Antibody Fv variants against glutaredoxin-2

The target is mitochondrial glutaredoxin-2 from Hexacorallia.

Target sequence: MAAARAALSFVEKAIKSHNVVVFSKTTCPFCIMAKQTLSEAGIQKMQVYEIETREDGADIQEALKSLTGRSTVPNVFIKGTSIGGGSETAELYQSGRLTEMLQEQGIIK

Starting Fv, numbered sequentially along each chain: VH: QVQLQESGPGLVKPSQTLSLTCSFSGFSLDDLDYGVGWIRQPSGKGLEWLAHITSFGFTNYNPSLKSRLTISKDTSKNQVSLKITSVTAADTAVYFCARFDIVSPSLDSWGQGTLVTVSS VL: DIQMTQSTSSLSASVGDRVTITCRASQSIGIDANWYQQKPGKAVKLLIYWASKLESGVPSRFSGSGSGTDYTLTISSLQQEDFATYFCQQTDNMPYTFGQGTKLEIK

Computed backbone of the complex, before any changes:
Amino acid sequence: MAAARAALSFVEKAIKSHNVVVFSKTTCPFCIMAKQTLSEAGIQKMQVYEIETREDGADIQEALKSLTGRSTVPNVFIKGTSIGGGSETAELYQSGRLTEMLQEQGIIK
Amino acid sequence: QVQLQESGPGLVKPSQTLSLTCSFSGFSLDDLDYGVGWIRQPSGKGLEWLAHITSFGFTNYNPSLKSRLTISKDTSKNQVSLKITSVTAADTAVYFCARFDIVSPSLDSWGQGTLVTVSS
Amino acid sequence: DIQMTQSTSSLSASVGDRVTITCRASQSIGIDANWYQQKPGKAVKLLIYWASKLESGVPSRFSGSGSGTDYTLTISSLQQEDFATYFCQQTDNMPYTFGQGTKLEIK
Repeated sequence: MAAARAALSFVEKAIKSHNVVVFSKTTCPFCIMAKQTLSEAGIQKMQVYEIETREDGADIQEALKSLTGRSTVPNVFIKGTSIGGGSETAELYQSGRLTEMLQEQGIIK
Repeated sequence: QVQLQESGPGLVKPSQTLSLTCSFSGFSLDDLDYGVGWIRQPSGKGLEWLAHITSFGFTNYNPSLKSRLTISKDTSKNQVSLKITSVTAADTAVYFCARFDIVSPSLDSWGQGTLVTVSS
Repeated sequence: DIQMTQSTSSLSASVGDRVTITCRASQSIGIDANWYQQKPGKAVKLLIYWASKLESGVPSRFSGSGSGTDYTLTISSLQQEDFATYFCQQTDNMPYTFGQGTKLEIK
């Protein structure tokens, strides 16, 4: 209970405090793709949490599942809004919708 | 002292939009551990989870109805709303709202339910 | 979607009996199982979360157990007020699905 509530608080604070947050694992191919796609869309700053390197990584993953319905990485947030994982990020970029979203939010020019 | 109460139209004609409101007290959606969910039960049938919204504003929908559902909150009024578009007789049910504890996850306090009938 | 199956739709027992209601998940859900009690005309009540944790205010005669795919709700000494329908629910993955319910009838 206490560890689970602490992980939820951490996730919520992180997505409130940063324009772009990626919960990730360092060797995950979809995670690498998502970070690369966000960079190609013009994002200069992204907050990345490599959850497999953290002692609370499993608790963070459970909190993300309860918040978003996603148990997997990557899990991508823009201005506190979940945009999904690697596939959803790529689809938004390919359609031009990611770039529009980032411009509307003032994250890129 | 958590209390939730559903309000809705009672009767809705097919193809119309069903709008439901959950009014609650004894907790606030300023508390980031909680949200509000909607569940329905057709007469003599089981329970079906429809959607929830968290205090942070995340929305999650049952994919079997996702294109027809919209959940929203008004934190200052302690209210959560659910809309279901293009209703049919299959949407006739008792509709419940409940407090969602994000951590367990569970529905730890429920309203009494409100019957909605879809009929011509 | 994860299906939750309550193989017994109806069960009769006497006051004082030990009653067990079972629920099976179509895949492993760990400890993400809840149990609810529904009485006609009443709000649904959470009994058990995390498979075995008793919700505050629920009588201690209720207990839950299980992990993986098989879960049980036990009432150690059945009381008259325990006449109700009992539902299991998984919260491992959305959509959060319920079992079909087990109606407990007291003779």

Nothing here is measured in a lab: every structure and every call on binding is a computed prediction.

The binder bearing heavy Phe58→Ile/Asn60→His is predicted to stick to the target far worse than the running best, the starting Fv. In CDR-H2, Phe58 nestles among target Ile15, Leu67, Phe77 and Ser82, while heavy Asn60 hydrogen-bonds to the backbone of target Leu67. The candidate has no reliable pose, and the loss cannot be divided between the replacements.

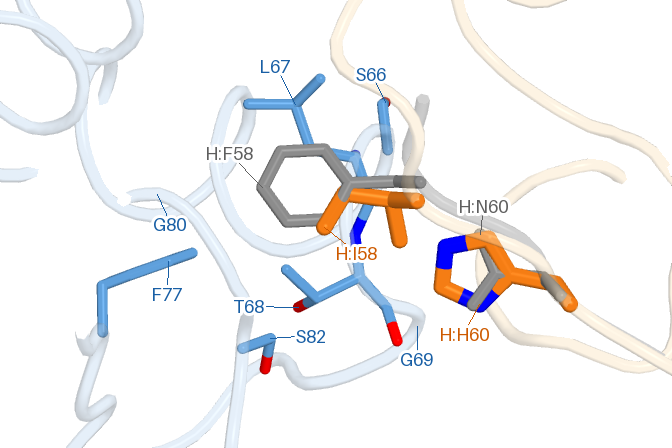
Heavy Phe58→Ile/Asn60→His is laid onto the earlier pose, with old side chains gray, new ones orange and target residues, including Leu67, Phe77 and Ser82, blue. These views use one predicted model apiece and draw its polar contacts as dashes; the text follows the consensus of the predictions, so the two can differ.

If light Asp32→Ile is made, binding is expected to be poorer. This CDR-L1 aspartate forms a salt bridge with target Lys65 but also lies near the like charge of target Glu62. Isoleucine, which cannot be placed with confidence, removes both effects, and the attraction presumably matters more.

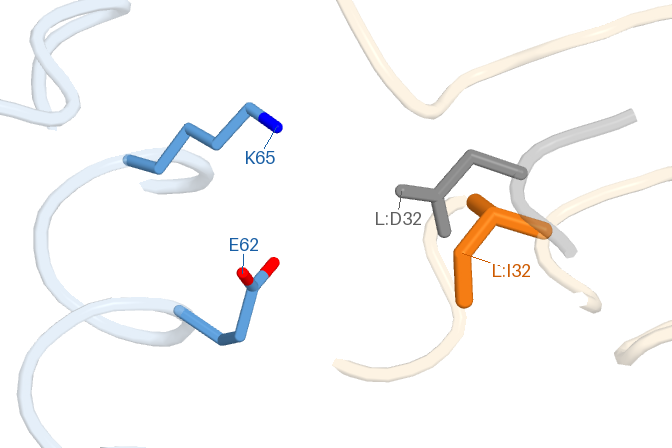
Light Asp32→Ile is shown with target Glu62 and Lys65.

For heavy Phe58→Arg, the computed call on binding is strongly unfavorable. No dependable pose emerges, but a charged side chain probably suits the largely hydrophobic patch around target Ile15, Leu67 and Phe77 much less than the phenyl ring does.

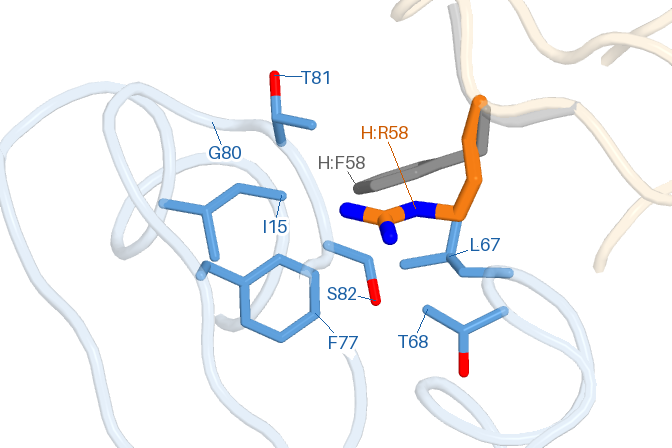
Heavy Phe58→Arg is laid onto the earlier pose beside target Ile15, Leu67 and Phe77.

Carrying heavy Ile102→Val, the candidate is predicted to be a weaker binder than the running best. This CDR-H3 isoleucine rests against target Leu8, Ser66 and Leu67, and its backbone hydrogen-bonds to that serine. Valine's placement is uncertain, though with one carbon fewer it may fill the space less well.

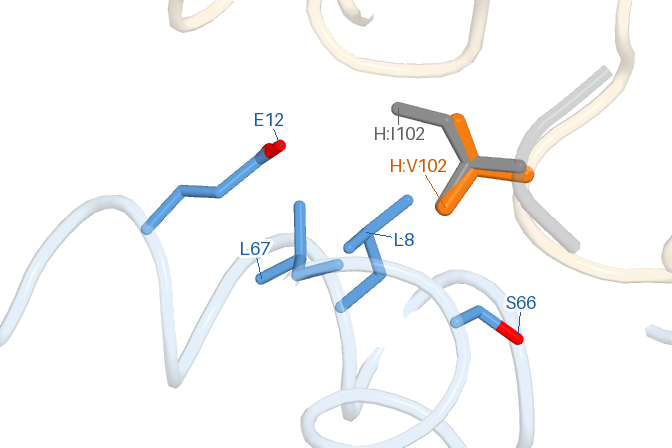
Heavy Ile102→Val is shown with target Leu8, Ser66 and Leu67.

Next is heavy Leu32→Tyr/light Asn93→Asp, and the predicted call is sharply reduced binding. Heavy Leu32 in CDR-H1 leans on target Glu12, and light Asn93 in CDR-L3 only grazes target Lys65. With two replacements and no trustworthy pose, the cause stays open.

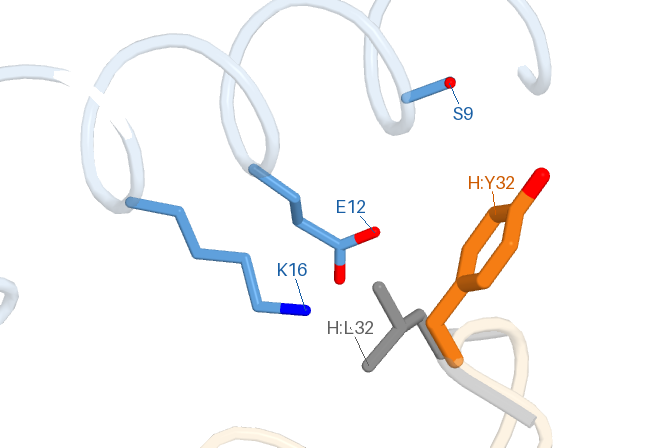
Heavy Leu32→Tyr is laid onto the earlier pose near target Ser9, Glu12 and Lys16.

The heavy Asn60→Ser variant is modelled as engaging the target far less strongly than the running best. The shorter serine may be unable to reach the target backbone, which asparagine hydrogen-bonds to at Leu67, although the structure is too uncertain to confirm this.

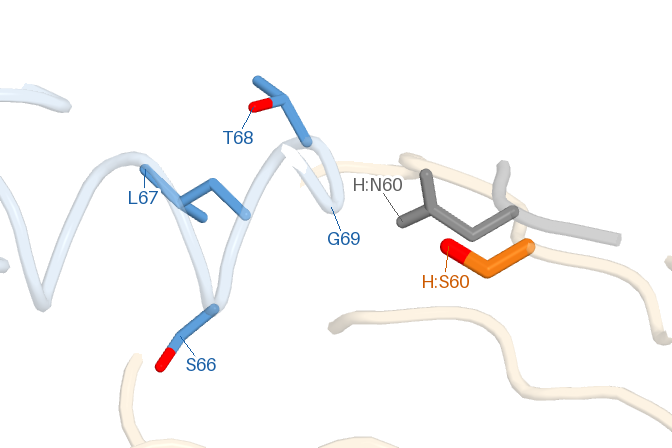
Heavy Asn60→Ser is shown with target Ser66 through Gly69.

The binder bearing heavy Pro105→Asn is expected to hold the target much more weakly than the running best. This CDR-H3 proline only brushes target Ser66, and the candidate has no settled pose. So faint a contact does not explain so large a drop.

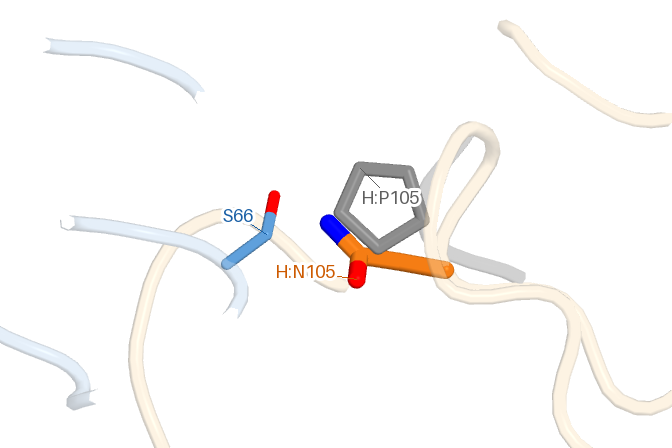
Heavy Pro105→Asn is shown with target Ser66.

If heavy Phe58→Tyr is made, predicted binding is far poorer. Tyrosine keeps the ring and adds only a hydroxyl, yet the complex is no longer modelled with confidence. Together with the arginine result, this suggests that the patch at target Ile15, Leu67 and Phe77 tolerates little extra length or polarity.

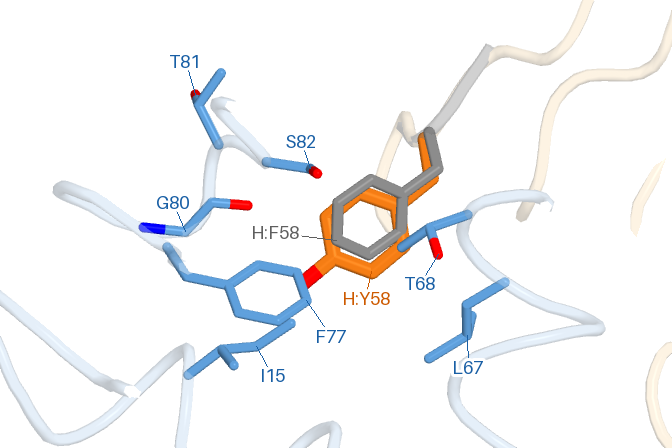
Heavy Phe58→Tyr is laid onto the earlier pose beside target Ile15, Leu67, Phe77 and Ser82.

Light Tyr49→Val is evaluated, and the predicted effect on binding is strongly unfavorable. This framework tyrosine lies against target Met1, as does light Trp50. Valine has no reliable placement, but it plausibly offers the methionine too little surface compared with an aromatic ring.

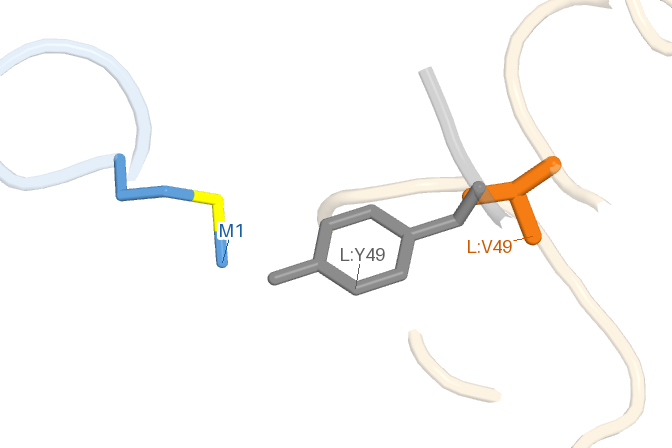
Light Tyr49→Val is shown with target Met1.

Carrying heavy Pro105→Leu, the candidate is computed to be a far weaker binder than the running best. Again the pose is unresolved, and proline's slight touch on target Ser66 explains little. Perhaps leucine and asparagine both give up proline's restraint on the loop without adding a compensating interaction.

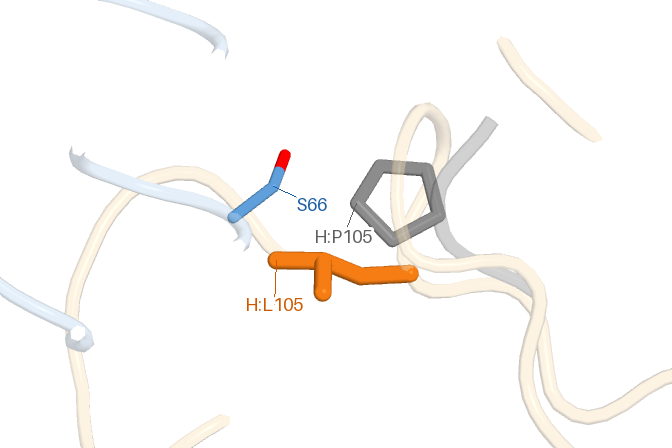
Heavy Pro105→Leu is shown with target Ser66.

Next is heavy Leu32→Val/Phe100→Arg, and the predicted call is greatly enhanced binding. Valine keeps leucine's contact with target Glu12 and adds target Leu8. In CDR-H3, phenylalanine only skims target Ser66, whereas arginine, a good donor, hydrogen-bonds to both its backbone and its side chain. Elsewhere, heavy Phe56 loses target Gly80, and heavy Asn60 loses its bond to the backbone of target Leu67. The gains apparently outweigh these losses, though neither replacement can be credited alone. Both carry forward as the running best.

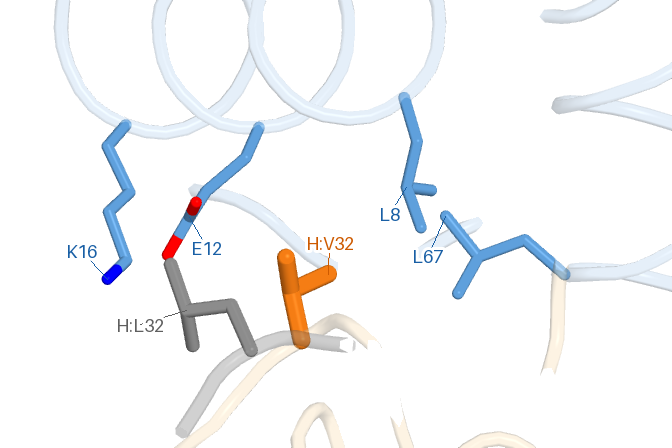
Heavy Leu32→Val is shown with target Leu8, Glu12, Lys16 and Leu67.

The heavy Val32→Leu/light Asp92→Tyr variant is predicted to engage the target far less strongly than the running best. Heavy Val32 touches target Leu8 and Glu12, while light Asp92 in CDR-L3 holds target Lys65 through a salt bridge and a hydrogen bond from its own backbone. Tyrosine cannot keep the salt bridge, and leucine may give up target Leu8. No credible pose emerges, and either change could be responsible.

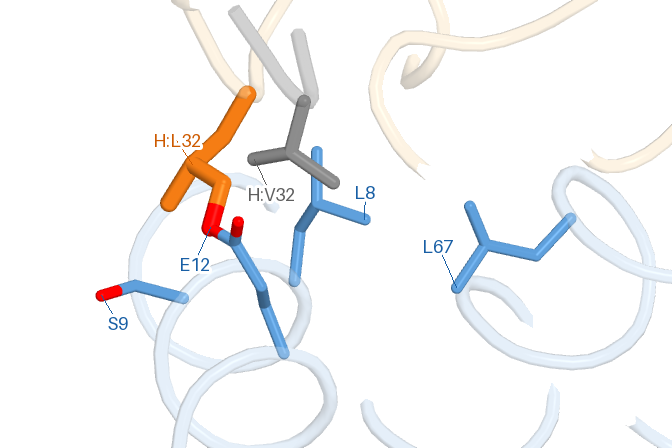
Heavy Val32→Leu is shown with target Leu8, Ser9 and Glu12.

The binder bearing heavy Pro105→Arg is predicted to stick to the target better than the running best. Where proline hardly meets target Ser66, arginine hydrogen-bonds to it, lies along it and target Lys65, and reaches target Glu62 with a salt bridge and a bond to its backbone. These contacts seem to repay both the like charge near target Lys65 and the loss of heavy Arg100's bond to the serine side chain. The replacement joins the running best.

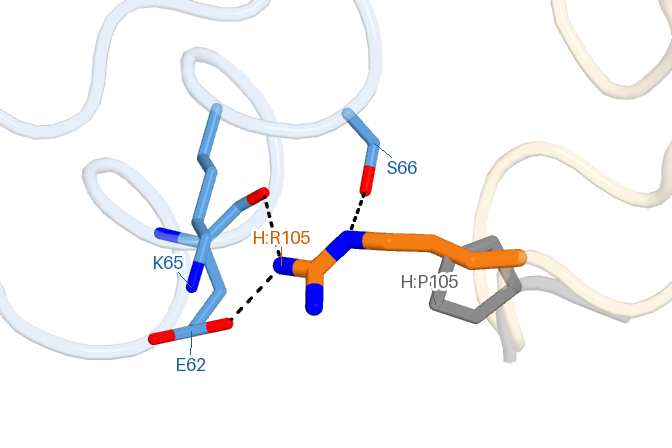
Heavy Pro105→Arg is shown with target Glu62, Lys65 and Ser66.

If light Ala33→Leu is made, binding is expected to be comparable. Neither side chain at this CDR-L1 position makes lasting contact with the target, which fits the neutral call. The running best keeps alanine.

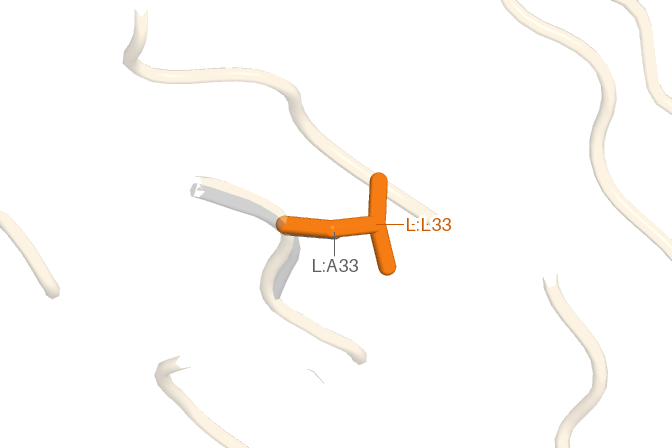
Light Ala33→Leu is shown, with no target residue close enough to draw.

For heavy Phe56→Leu, the computed call on binding is favorable. In CDR-H2, phenylalanine lies against target Glu12, Ile15 and Lys16, whereas leucine contacts target Leu67. The smaller aliphatic side chain may fit that hydrophobic neighbor better than the ring fits a partly charged helix face. Light Asp32 also no longer sits close to the like charge of target Glu62, which may help. This candidate becomes the running best.

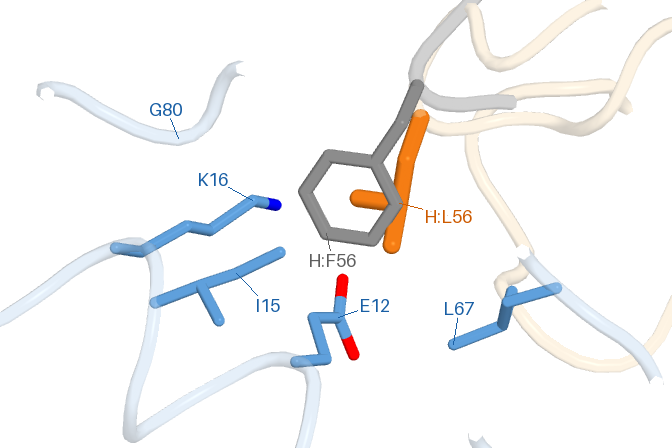
Heavy Phe56→Leu is shown with target Glu12, Ile15, Lys16 and Leu67.

Carrying heavy Val32→Phe, the candidate is predicted to be a weaker binder than the running best. The ring keeps target Glu12 but trades target Leu8 for Lys16. Heavy Phe58 loses target Ser82, and heavy Asn60 shifts its hydrogen bond from the backbone of target Thr68 to that of Leu67. The added bulk seems to cost a hydrophobic contact and nudge CDR-H2, and valine stays.

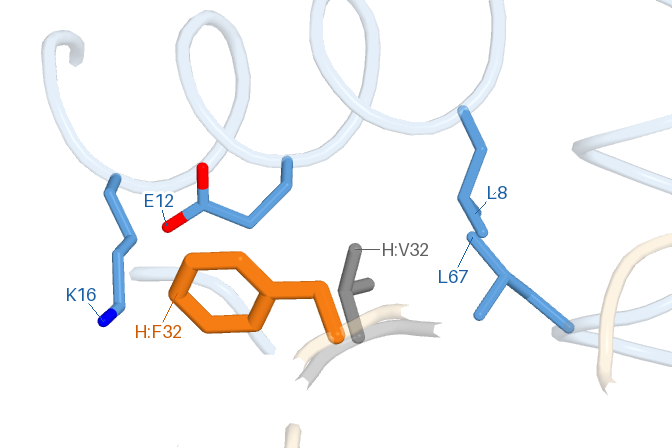
Heavy Val32→Phe is shown with target Leu8, Glu12 and Lys16.

The overall best carries heavy Leu32→Val/Phe56→Leu/Phe100→Arg/Pro105→Arg. It is predicted to bind far better than the starting Fv, with a confidently modelled interface.

Final Fv: VH: QVQLQESGPGLVKPSQTLSLTCSFSGFSLDDVDYGVGWIRQPSGKGLEWLAHITSLGFTNYNPSLKSRLTISKDTSKNQVSLKITSVTAADTAVYFCARRDIVSRSLDSWGQGTLVTVSS VL: DIQMTQSTSSLSASVGDRVTITCRASQSIGIDANWYQQKPGKAVKLLIYWASKLESGVPSRFSGSGSGTDYTLTISSLQQEDFATYFCQQTDNMPYTFGQGTKLEIK

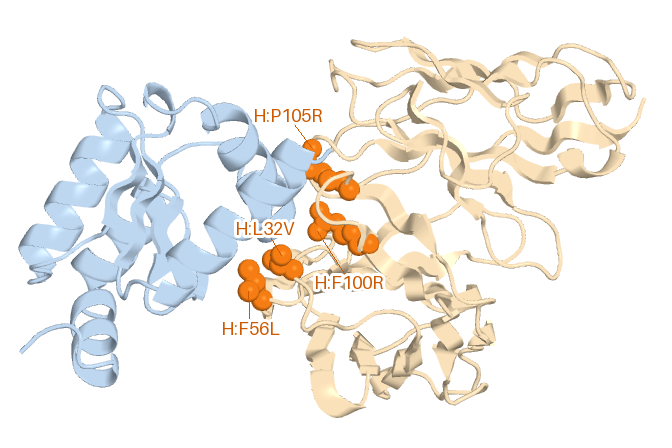
The whole final complex shows the target in pale blue and the binder in pale orange, with side chains that differ from the start as orange spheres.

The predictions favor closely fitted nonpolar side chains over target Leu8, Ile15, Leu67 and Phe77: phenylalanine at heavy 58, isoleucine at heavy 102, leucine at heavy 56 and a compact valine at heavy 32. They also favor an aromatic ring at light 49 against target Met1, and asparagine at heavy 60 to reach the target backbone. Heavy Asp33 and Asp101 pair with target Arg5 in both the starting and final models, though neither is varied.

Along the target helix bearing Glu62, Lys65 and Ser66, the predictions favor complementary charges and hydrogen-bond donors: arginine at heavy 105 and, on the evidence of paired replacements only, arginine at heavy 100 and aspartate at light 92. Aspartate is also preferred to isoleucine at light 32, although its salt bridge is not among the final contacts.

They disfavor longer, more polar side chains at heavy 58, a bulky ring at heavy 32, smaller residues at heavy 60, heavy 102 or light 49, and asparagine or leucine at heavy 105.